The target is a Sel1 repeat family protein from Acinetobacter.

Target sequence: MMMNLERIDQALLKQAESGDPVAQFEVSMQLPPEHEQHISLLKSAAQNGHEQAILCMVMHERQQQNIDGTLFWLNQAKDLNNAKAYFLLAEIFKVGEGVSLDLQQSLEYYKSAADLGDIDAAFELFKIYNEGIGVKKDREIAEKYLNLAKQNQHIEAASIEL

Starting minibinder: QELSKEKRKRRLRLQLKLFKAVFEDFGEEGVKKYEDAEDREEFYKPFYRFFEYYAPEMKEYAEELLQ

The predicted pose of the binder on its target:
């Protein structure tokens, strides 16, 4: 169990009470997840632009099977140029999770994530162009994305040659 | 029905990626704090509770890692 409020660093707690999103997120992570202040502080951190808190809210909404809430928080993170948000949106549209499947929108989201440095997105784009998933096969584009994933130390990409 | 299996597999992968995105950065700092703690086992119990709460589909995977 995480500590309750009485055992939290009082300087940190003051910062969270003043609206500091980093402090709000840190305090929320020191509470048990069932504690009513866990989710309220987490939501406050997310509303105040804390990117990890926003992704936490995404997990929370997905666990609740609430696609509208999931997309809301993902779009908030996307609007902050969070590469993981673009990647997760790409995955959602690739499989049609609570939305109509849309491979072209998925592809555009993968490209945006890769442009922002998401190495998993680069590896997905390698597979897409290497296998011709919803696009014409293109070895040159596939090699470009594979090299990008390797430069950023993608584990699966590191084992692929050519 | 085979699409159902594929969709479940993708949801599991997505949830794992979300969990890592949230807890990898905080987890590195948190793991260091917990490794320095006098009673590491007690510090790890809350982390597993977040794991169960936010990534319950990872329970099978976590059990495999602990073997």
């Amino acid at each position: 169990m995480m500590m309750n409020l009485e055992r939290i660093d009082q300087a940190l707690l003051k910062q969270a009470e003043s609206g500091d999103p980093v402090a709000q997120f840190e305090v929320s992570m020191q509470l048990p997840p069932e504690h009513e202040q866990h989710i309220s502080l987490l939501k406050s951190a997310a509303q105040n632009g804390h990117e990890q808190a926003i992704l936490c809210m995404v997990m929370h909404e997905r666990q609740q099977q609430n696609i509208d809430g999931t997309l809301f928080w993902l779009n908030q993170a996307k609007d902050l140029n969070n590469a993981k948000a673009y990647f997760l949106l790409a995955e959602i549209f690739k499989v049609g999770e609570g939305v109509s499947l849309d491979l072209q929108q998925s592809l555009e989201y993968y490209k945006s994530a890769a442009d922002l440095g998401d190495i998993d997105a680069a590896f997905e784009l390698f597979k897409i162009y290497n296998e011709g998933i919803g696009v014409k096969k293109d070895r040159e584009i596939a090699e470009k994305y594979l090299n990008l994933a390797k430069q950023n130390q993608h584990i699966e990409a590191a084992s692929i040659e050519l | 029905q085979e699409l159902s299996k594929e969709k479940r597999k993708r949801r599991l992968r997505l949830q794992l990626k979300l969990f890592k995105a949230v807890f990898e950065d905080f987890g590195e700092e948190g793991v260091k704090k917990y490794e320095d703690a006098e009673d590491r086992e007690e510090f790890y119990k809350p982390f597993y509770r977040f794991f169960e709460y936010y990534a319950p589909e990872m329970k099978e995977y976590a059990e495999e890692l602990l073997q």

All structures and binding effects described here are computed predictions, and none has been measured.

## Mutant 1

Binder Leu14 touches target Arg62, Leu88 and Glu91; Leu18 meets target Val58, Met59 and Leu88; and Ala21 rests on target Lys84. What does L14M/L18F/A21K do?

Result: It is predicted to improve binding and becomes the incumbent, the design on which further swaps are made. In a shifted pose, Phe18 adds target Arg62 and Ile92, Met14 meets target Glu91, Ile92 and Val95, and Lys21 forms salt bridges with target Asp118 and Asp120. The ring may fill this largely hydrophobic patch better, though no swap is tested alone.

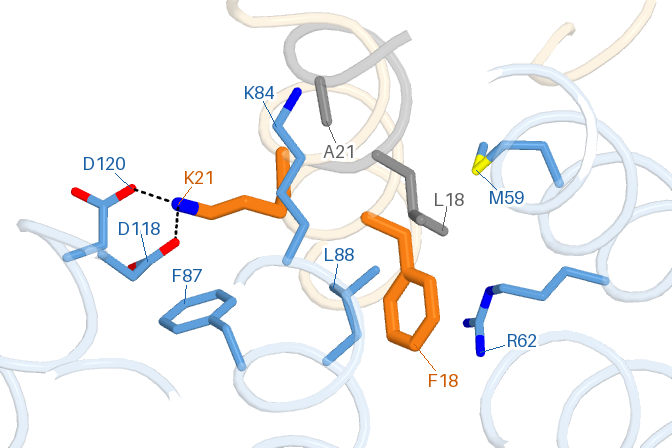
L18F and A21K, with old side chains gray and new ones orange, beside target Arg62, Leu88, Asp118 and Asp120 in blue. Throughout, dashed lines are the polar contacts of just the one model drawn; the discussion ignores those that don't recur across predictions.

## Mutant 2

Binder Lys21 pairs with those aspartates, Val22 touches target Gln52, Leu55 and Met59, and Glu57 grazes target Gln63. How does K21A/V22I/E57L fare?

Result: Predicted affinity is much higher, making this the incumbent. The pose shifts again: Ala21 sits against target Lys84 and Leu88, Ile22 adds target Val58, and Leu57 rests on target Gln63. Binder Lys20 now pairs with target Asp120. Closer nonpolar packing plausibly outweighs the lost Lys21 salt bridges.

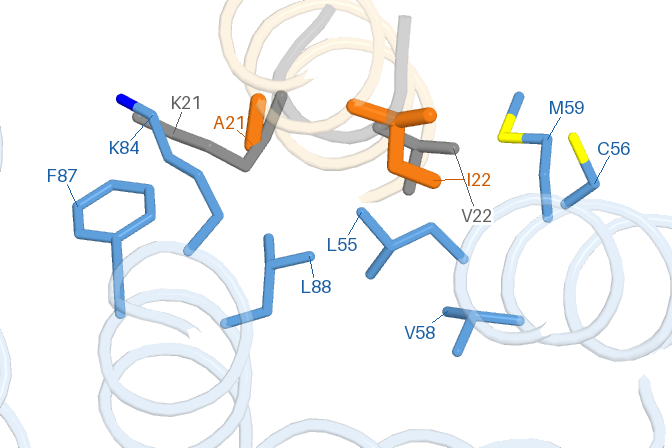
K21A and V22I near target Leu55, Val58, Lys84 and Leu88.

## Mutant 3

Binder Asp25 touches target Leu55 and Lys84 and hydrogen-bonds to target Asn82, while Leu3 and Pro56 make no lasting contact. What follows from L3M/D25Q/P56K?

Result: This is a poorer predicted binder, so the incumbent stays. Gln25 keeps only target Leu55, and the other new residues remain unengaged. Losing an acid beside target Lys84 may contribute.

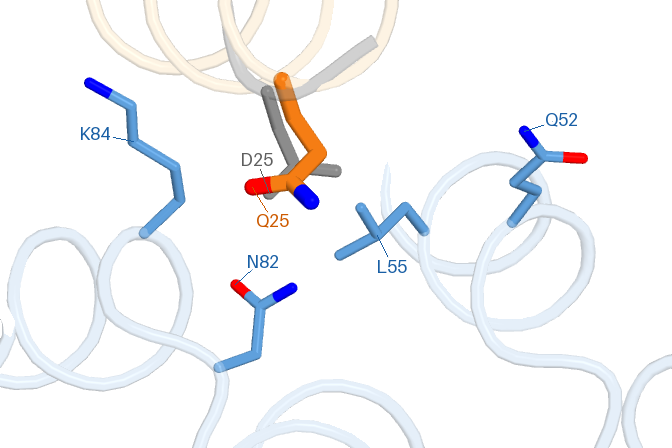
D25Q beside target Leu55, Asn82 and Lys84.

## Mutant 4

Binder Arg11 grazes target Arg62, Gln15 hydrogen-bonds to target Arg62 and Gln63, and Asp25 meets target Leu55, Asn82 and Lys84. What about R11E/Q15L/D25Q?

Result: The mutant is predicted to bind far more weakly and is dropped. Glu11 and Leu15 only brush the target, and Gln25 retains just target Leu55. Leucine's side chain cannot replace the hydrogen bonds of Gln15, a likely part of the cost.

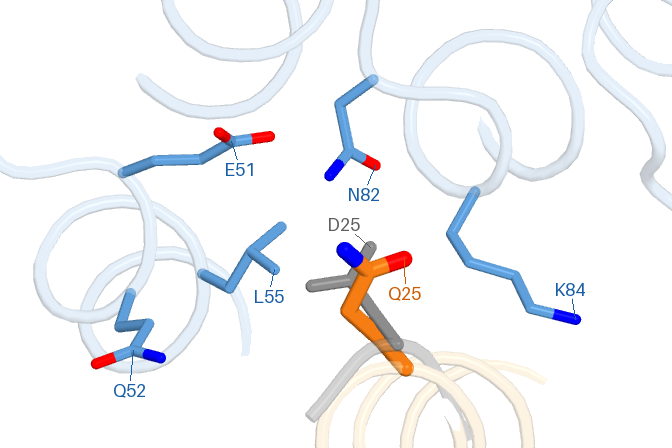
D25Q among target Glu51, Leu55, Asn82 and Lys84.

## Mutant 5

Binder Arg11 skims target Arg62, Leu16 has no steady partner, and Met58 lies against target Met59. How does R11E/L16R/M58I compare?

Result: Predicted affinity is lower, and the incumbent holds. Glu11 forms a salt bridge with target Arg62 but approaches the like-charged target Glu97. Neither Arg16 nor Ile58 engages, so repulsion and lost methionine packing may outweigh the new pairing.

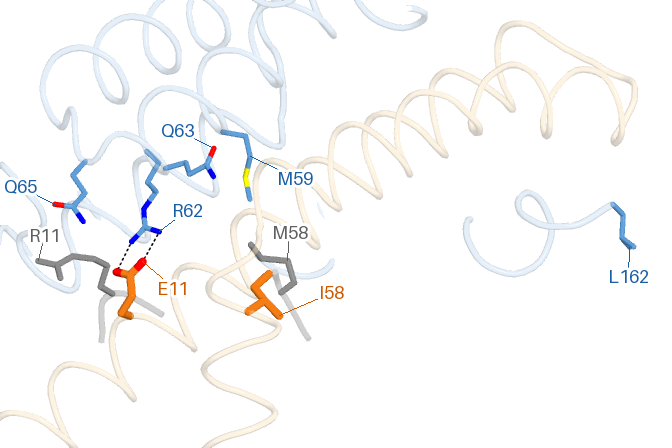
R11E and M58I near target Met59, Arg62 and Gln63.

## Mutant 6

Binder Lys17 pairs with target Glu91, Phe26 covers target Gln52, Leu55 and Cys56, and Phe43 makes no lasting contact. What happens with K17F/F26H/F43S?

Result: These swaps are predicted to impair binding greatly and are discarded. No reliable bound arrangement emerges, so new contacts are unknown. Removing both a salt bridge and a hydrophobic ring from the interface is a plausible cause.

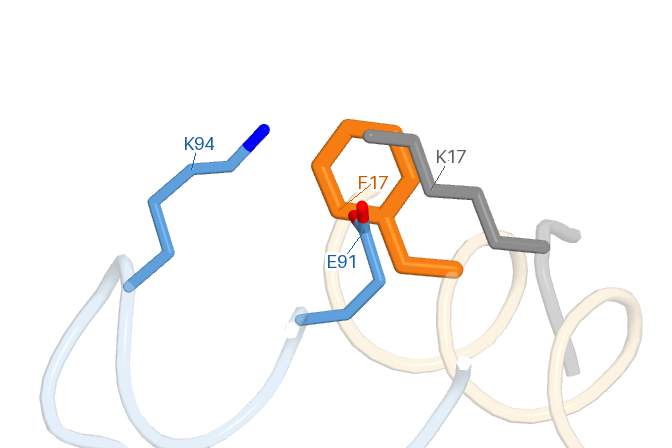
K17F, overlaid on the incumbent's pose, beside target Glu91 and Lys94.

## Mutant 7

Binder Glu29 just reaches target Gln52, while Leu3 and Glu64 lack steady partners. Does L3M/E29D/E64D matter?

Result: It is a much poorer predicted binder and is set aside. None of the new residues engages the target. Elsewhere, binder Pro46, Tyr54 and Met58 lose some packing, but the contacts do not explain so large a drop.

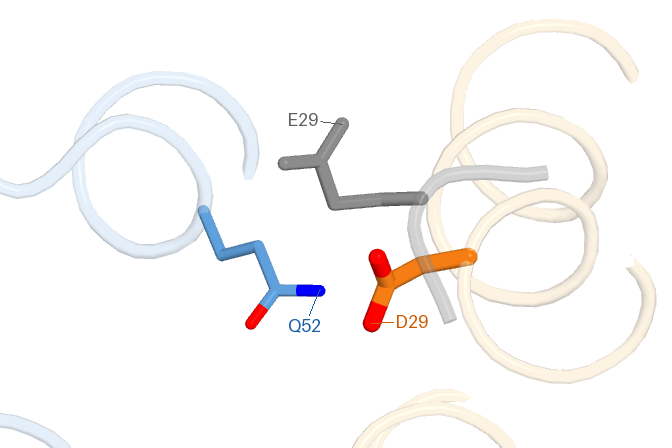
E29D beside target Gln52.

## Mutant 8

Binder Phe19 rests on target Met59, Asp25 meets target Leu55, Asn82 and Lys84, and Tyr44 has no regular contact. What does F19H/D25Q/Y44M bring?

Result: Predicted affinity is far lower, leaving the incumbent in place. His19 and Gln25 keep those partners, and Met44 gains none. Contacts therefore explain little, though a more polar ring and a missing charge could matter.

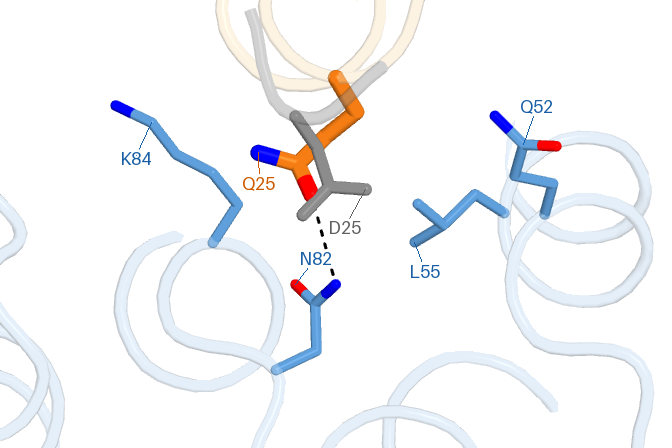
D25Q with target Gln52, Leu55, Asn82 and Lys84.

## Mutant 9

Binder Phe18 nestles among target Val58, Arg62, Thr70, Leu74, Leu88 and Ile92. Met14 touches target Arg62 and Glu91, and Tyr53 meets target Pro33. How does M14H/F18K/Y53R do?

Result: It is predicted to bind much more weakly, cannot be placed with confidence, and is rejected. Burying a lysine in a hydrophobic pocket beside an arginine is probably costly, although the other swaps may share the blame.

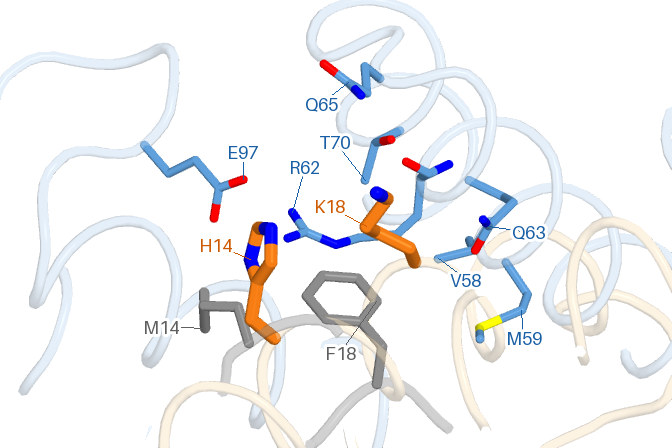
F18K and M14H, superimposed on the incumbent's pose, near target Val58, Arg62 and Thr70.

## Mutant 10

Binder Lys20 pairs with target Asp120, Ala21 touches target Lys84 and Leu88, and Arg49 hydrogen-bonds to the backbone of target Gln30. What comes of K20T/A21R/R49K?

Result: The incumbent stays, as this is a far poorer predicted binder. Arg21 forms salt bridges with target Asp118 and Asp120, but Thr20 disengages and Lys49 moves to target Pro32. As Mutant 2 suggested, bridges from position 21 may be worth less than the arrangement alanine allows.

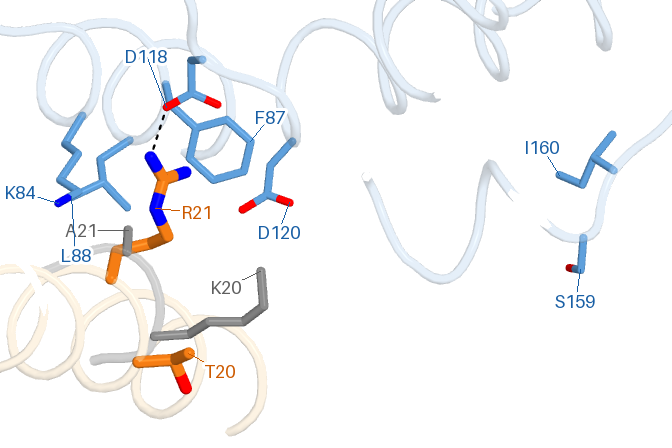
A21R and K20T near target Lys84, Phe87, Asp118 and Asp120.

## Mutant 11

Binder Phe18 fills its pocket, Glu29 brushes target Gln52, and Glu52 lacks a steady contact. What is the effect of F18Q/E29H/E52F?

Result: The set is predicted to impair binding and is not kept. Gln18 hydrogen-bonds to target Arg62 but misses target Thr70, Leu74 and Ile92. His29 rests on target Gln52, and Phe52 finds no partner. The new hydrogen bond probably cannot repay the lost packing.

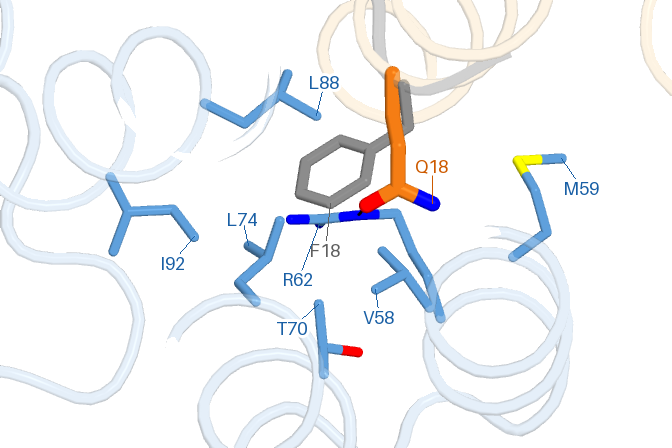
F18Q among target Val58, Arg62, Leu74, Leu88 and Ile92.

## Mutant 12

Binder Phe23 has no lasting contact, Glu29 grazes target Gln52, and Arg49 holds target Gln30. Where does F23L/E29R/R49L land?

Result: Predicted affinity is essentially unchanged, and the incumbent is retained. Arg29 forms a salt bridge with target Glu51, Leu49 settles on target Met29, and Leu23 stays unengaged. These gains may offset losses such as the hydrogen bond from Arg49.

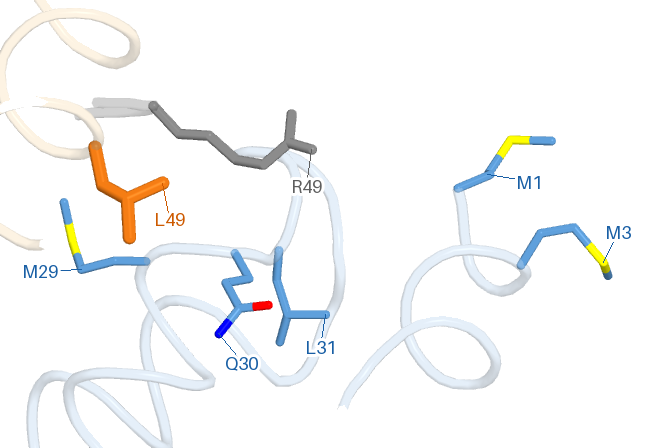
R49L beside target Met29, Gln30 and Leu31.

## Mutant 13

Binder Arg11 skims target Arg62, Phe19 touches target Met59, and Ile22 meets target Leu55, Val58 and Met59. What does R11L/F19E/I22V do?

Result: Binding is predicted to be much weaker, so the swaps are dropped. The pose shifts, Leu11 makes no steady contact, Glu19 scarcely reaches target Met59, and Val22 loses target Val58. An acid and a shorter side chain likely suit this nonpolar surface poorly.

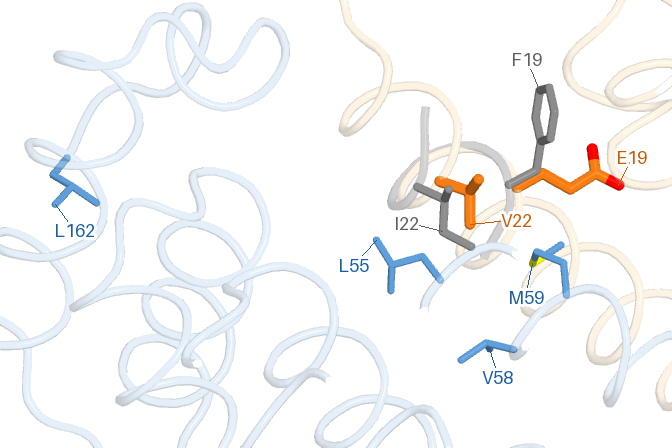
I22V and F19E near target Leu55, Val58 and Met59.

## Mutant 14

Binder Ile22 lies on that same surface, Glu28 brushes target Lys84, and Phe47 contacts target Phe25 and Gln52. How about I22V/E28W/F47L?

Result: With far lower predicted affinity, it is discarded. Val22 again misses target Val58, and neither Trp28 nor Leu47 holds a contact. Trimming hydrophobic side chains on both helices may loosen the fit.

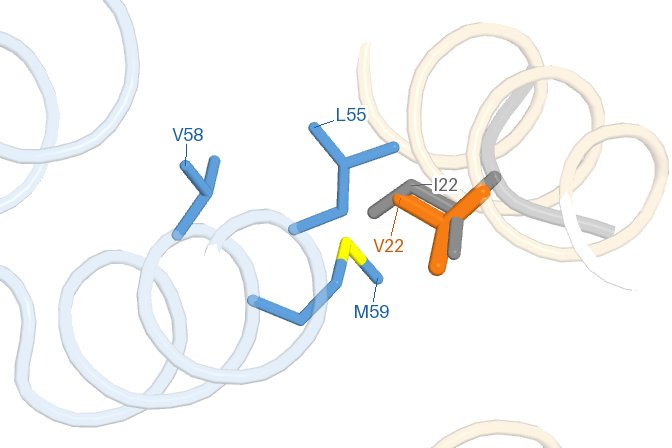
I22V against target Leu55, Val58 and Met59.

## Mutant 15

Binder Arg11 grazes target Arg62, Phe19 touches target Met59, and Leu57 meets target Gln63. How does R11K/F19L/L57Y compare?

Result: It is a poorer predicted binder, and the incumbent stands. Leu19 and Tyr57 keep the same partners, while Lys11 has none. Binder Gln15 and Tyr54 both lose target Gln63, so the cost may be indirect.

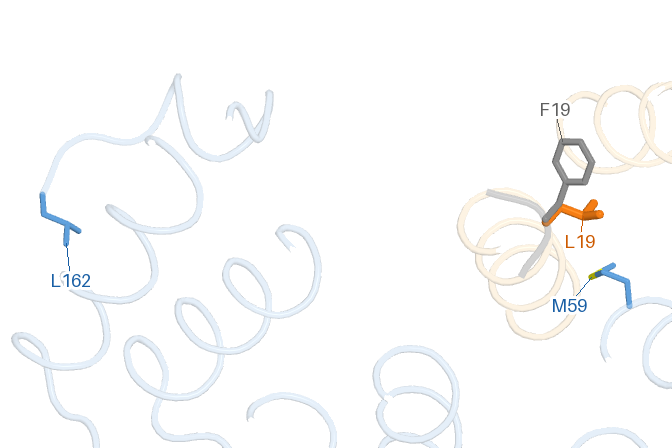
F19L near target Met59 and Leu162.

## Mutant 16

Binder Arg11 lightly touches target Arg62, Phe18 occupies the hydrophobic pocket, and Lys20 pairs with target Asp120. What follows from R11D/F18W/K20H?

Result: The swaps are predicted to impair binding severely and are rejected. No dependable placement is found. Tryptophan may be too bulky for the pocket, and mostly neutral histidine is a doubtful substitute in a salt bridge.

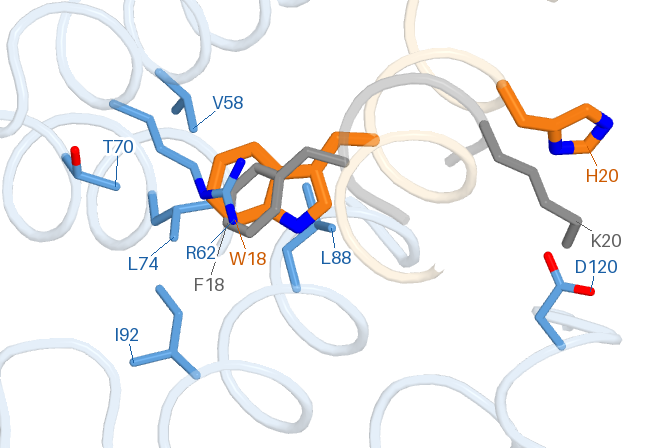
F18W and K20H, overlaid on the incumbent's pose, near target Val58, Leu74, Leu88 and Asp120.

## Mutant 17

Binder Glu29 skims target Gln52, Tyr54 touches target Met59 and Gln63, and Tyr61 hydrogen-bonds to that same Gln63. What happens with E29L/Y54F/Y61L?

Result: Predicted affinity is much lower, so the incumbent remains. Leu29 rests on target Gln52, Phe54 keeps only target Met59, and Leu61 disengages. Binder Gln15 also loses its hydrogen bond to target Gln63, suggesting that the contacts around this glutamine matter.

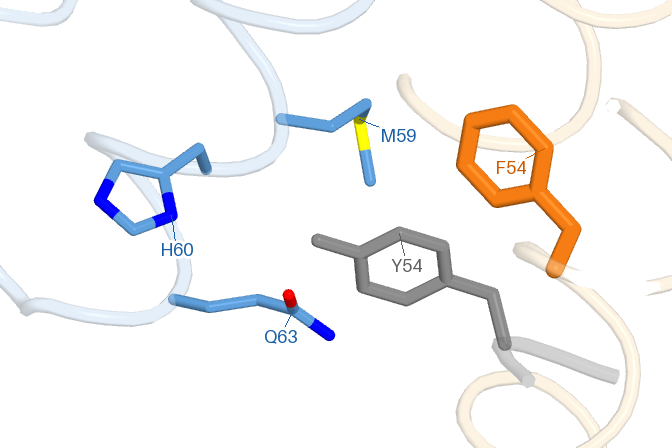
Y54F beside target Met59, His60 and Gln63.

## What the target wants

The best design overall is Mutant 2, which carries L14M/L18F/V22I/E57L relative to the start. It is predicted to bind far more tightly than the starting design, through a confidently modelled interface.

Final sequence: QELSKEKRKRRLRMQLKFFKAIFEDFGEEGVKKYEDAEDREEFYKPFYRFFEYYAPLMKEYAEELLQ

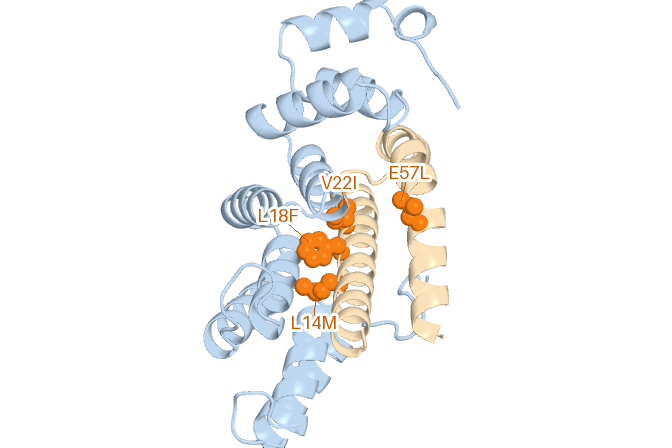
The final complex, with the target pale blue, the binder pale orange and side chains that differ from the start as orange spheres.

Because swaps came in groups, preferences at single positions are inferences. The predictions favor a hydrophobic core on the binder's first helix: Phe18 in the pocket lined by target Val58, Leu74, Leu88 and Ile92, with Phe19, Ile22 and Phe26 along the target surface from Leu55 to Met59, and a small alanine at binder position 21.

Around that core they favor polar partners: binder Lys17 and Lys20 for target Glu91 and Asp120, binder Asp25 for target Asn82 and Lys84, and binder Gln15 for target Arg62 and Gln63. On the second helix, they favor aromatic Phe47 against target Phe25, Met58 against target Met59, and Tyr54, Leu57 and Tyr61 around target Gln63.

They disfavor polar or oversized residues at binder position 18, polar ones at 19, shorter ones at 22, and trading established packing or hydrogen bonds for a new salt bridge.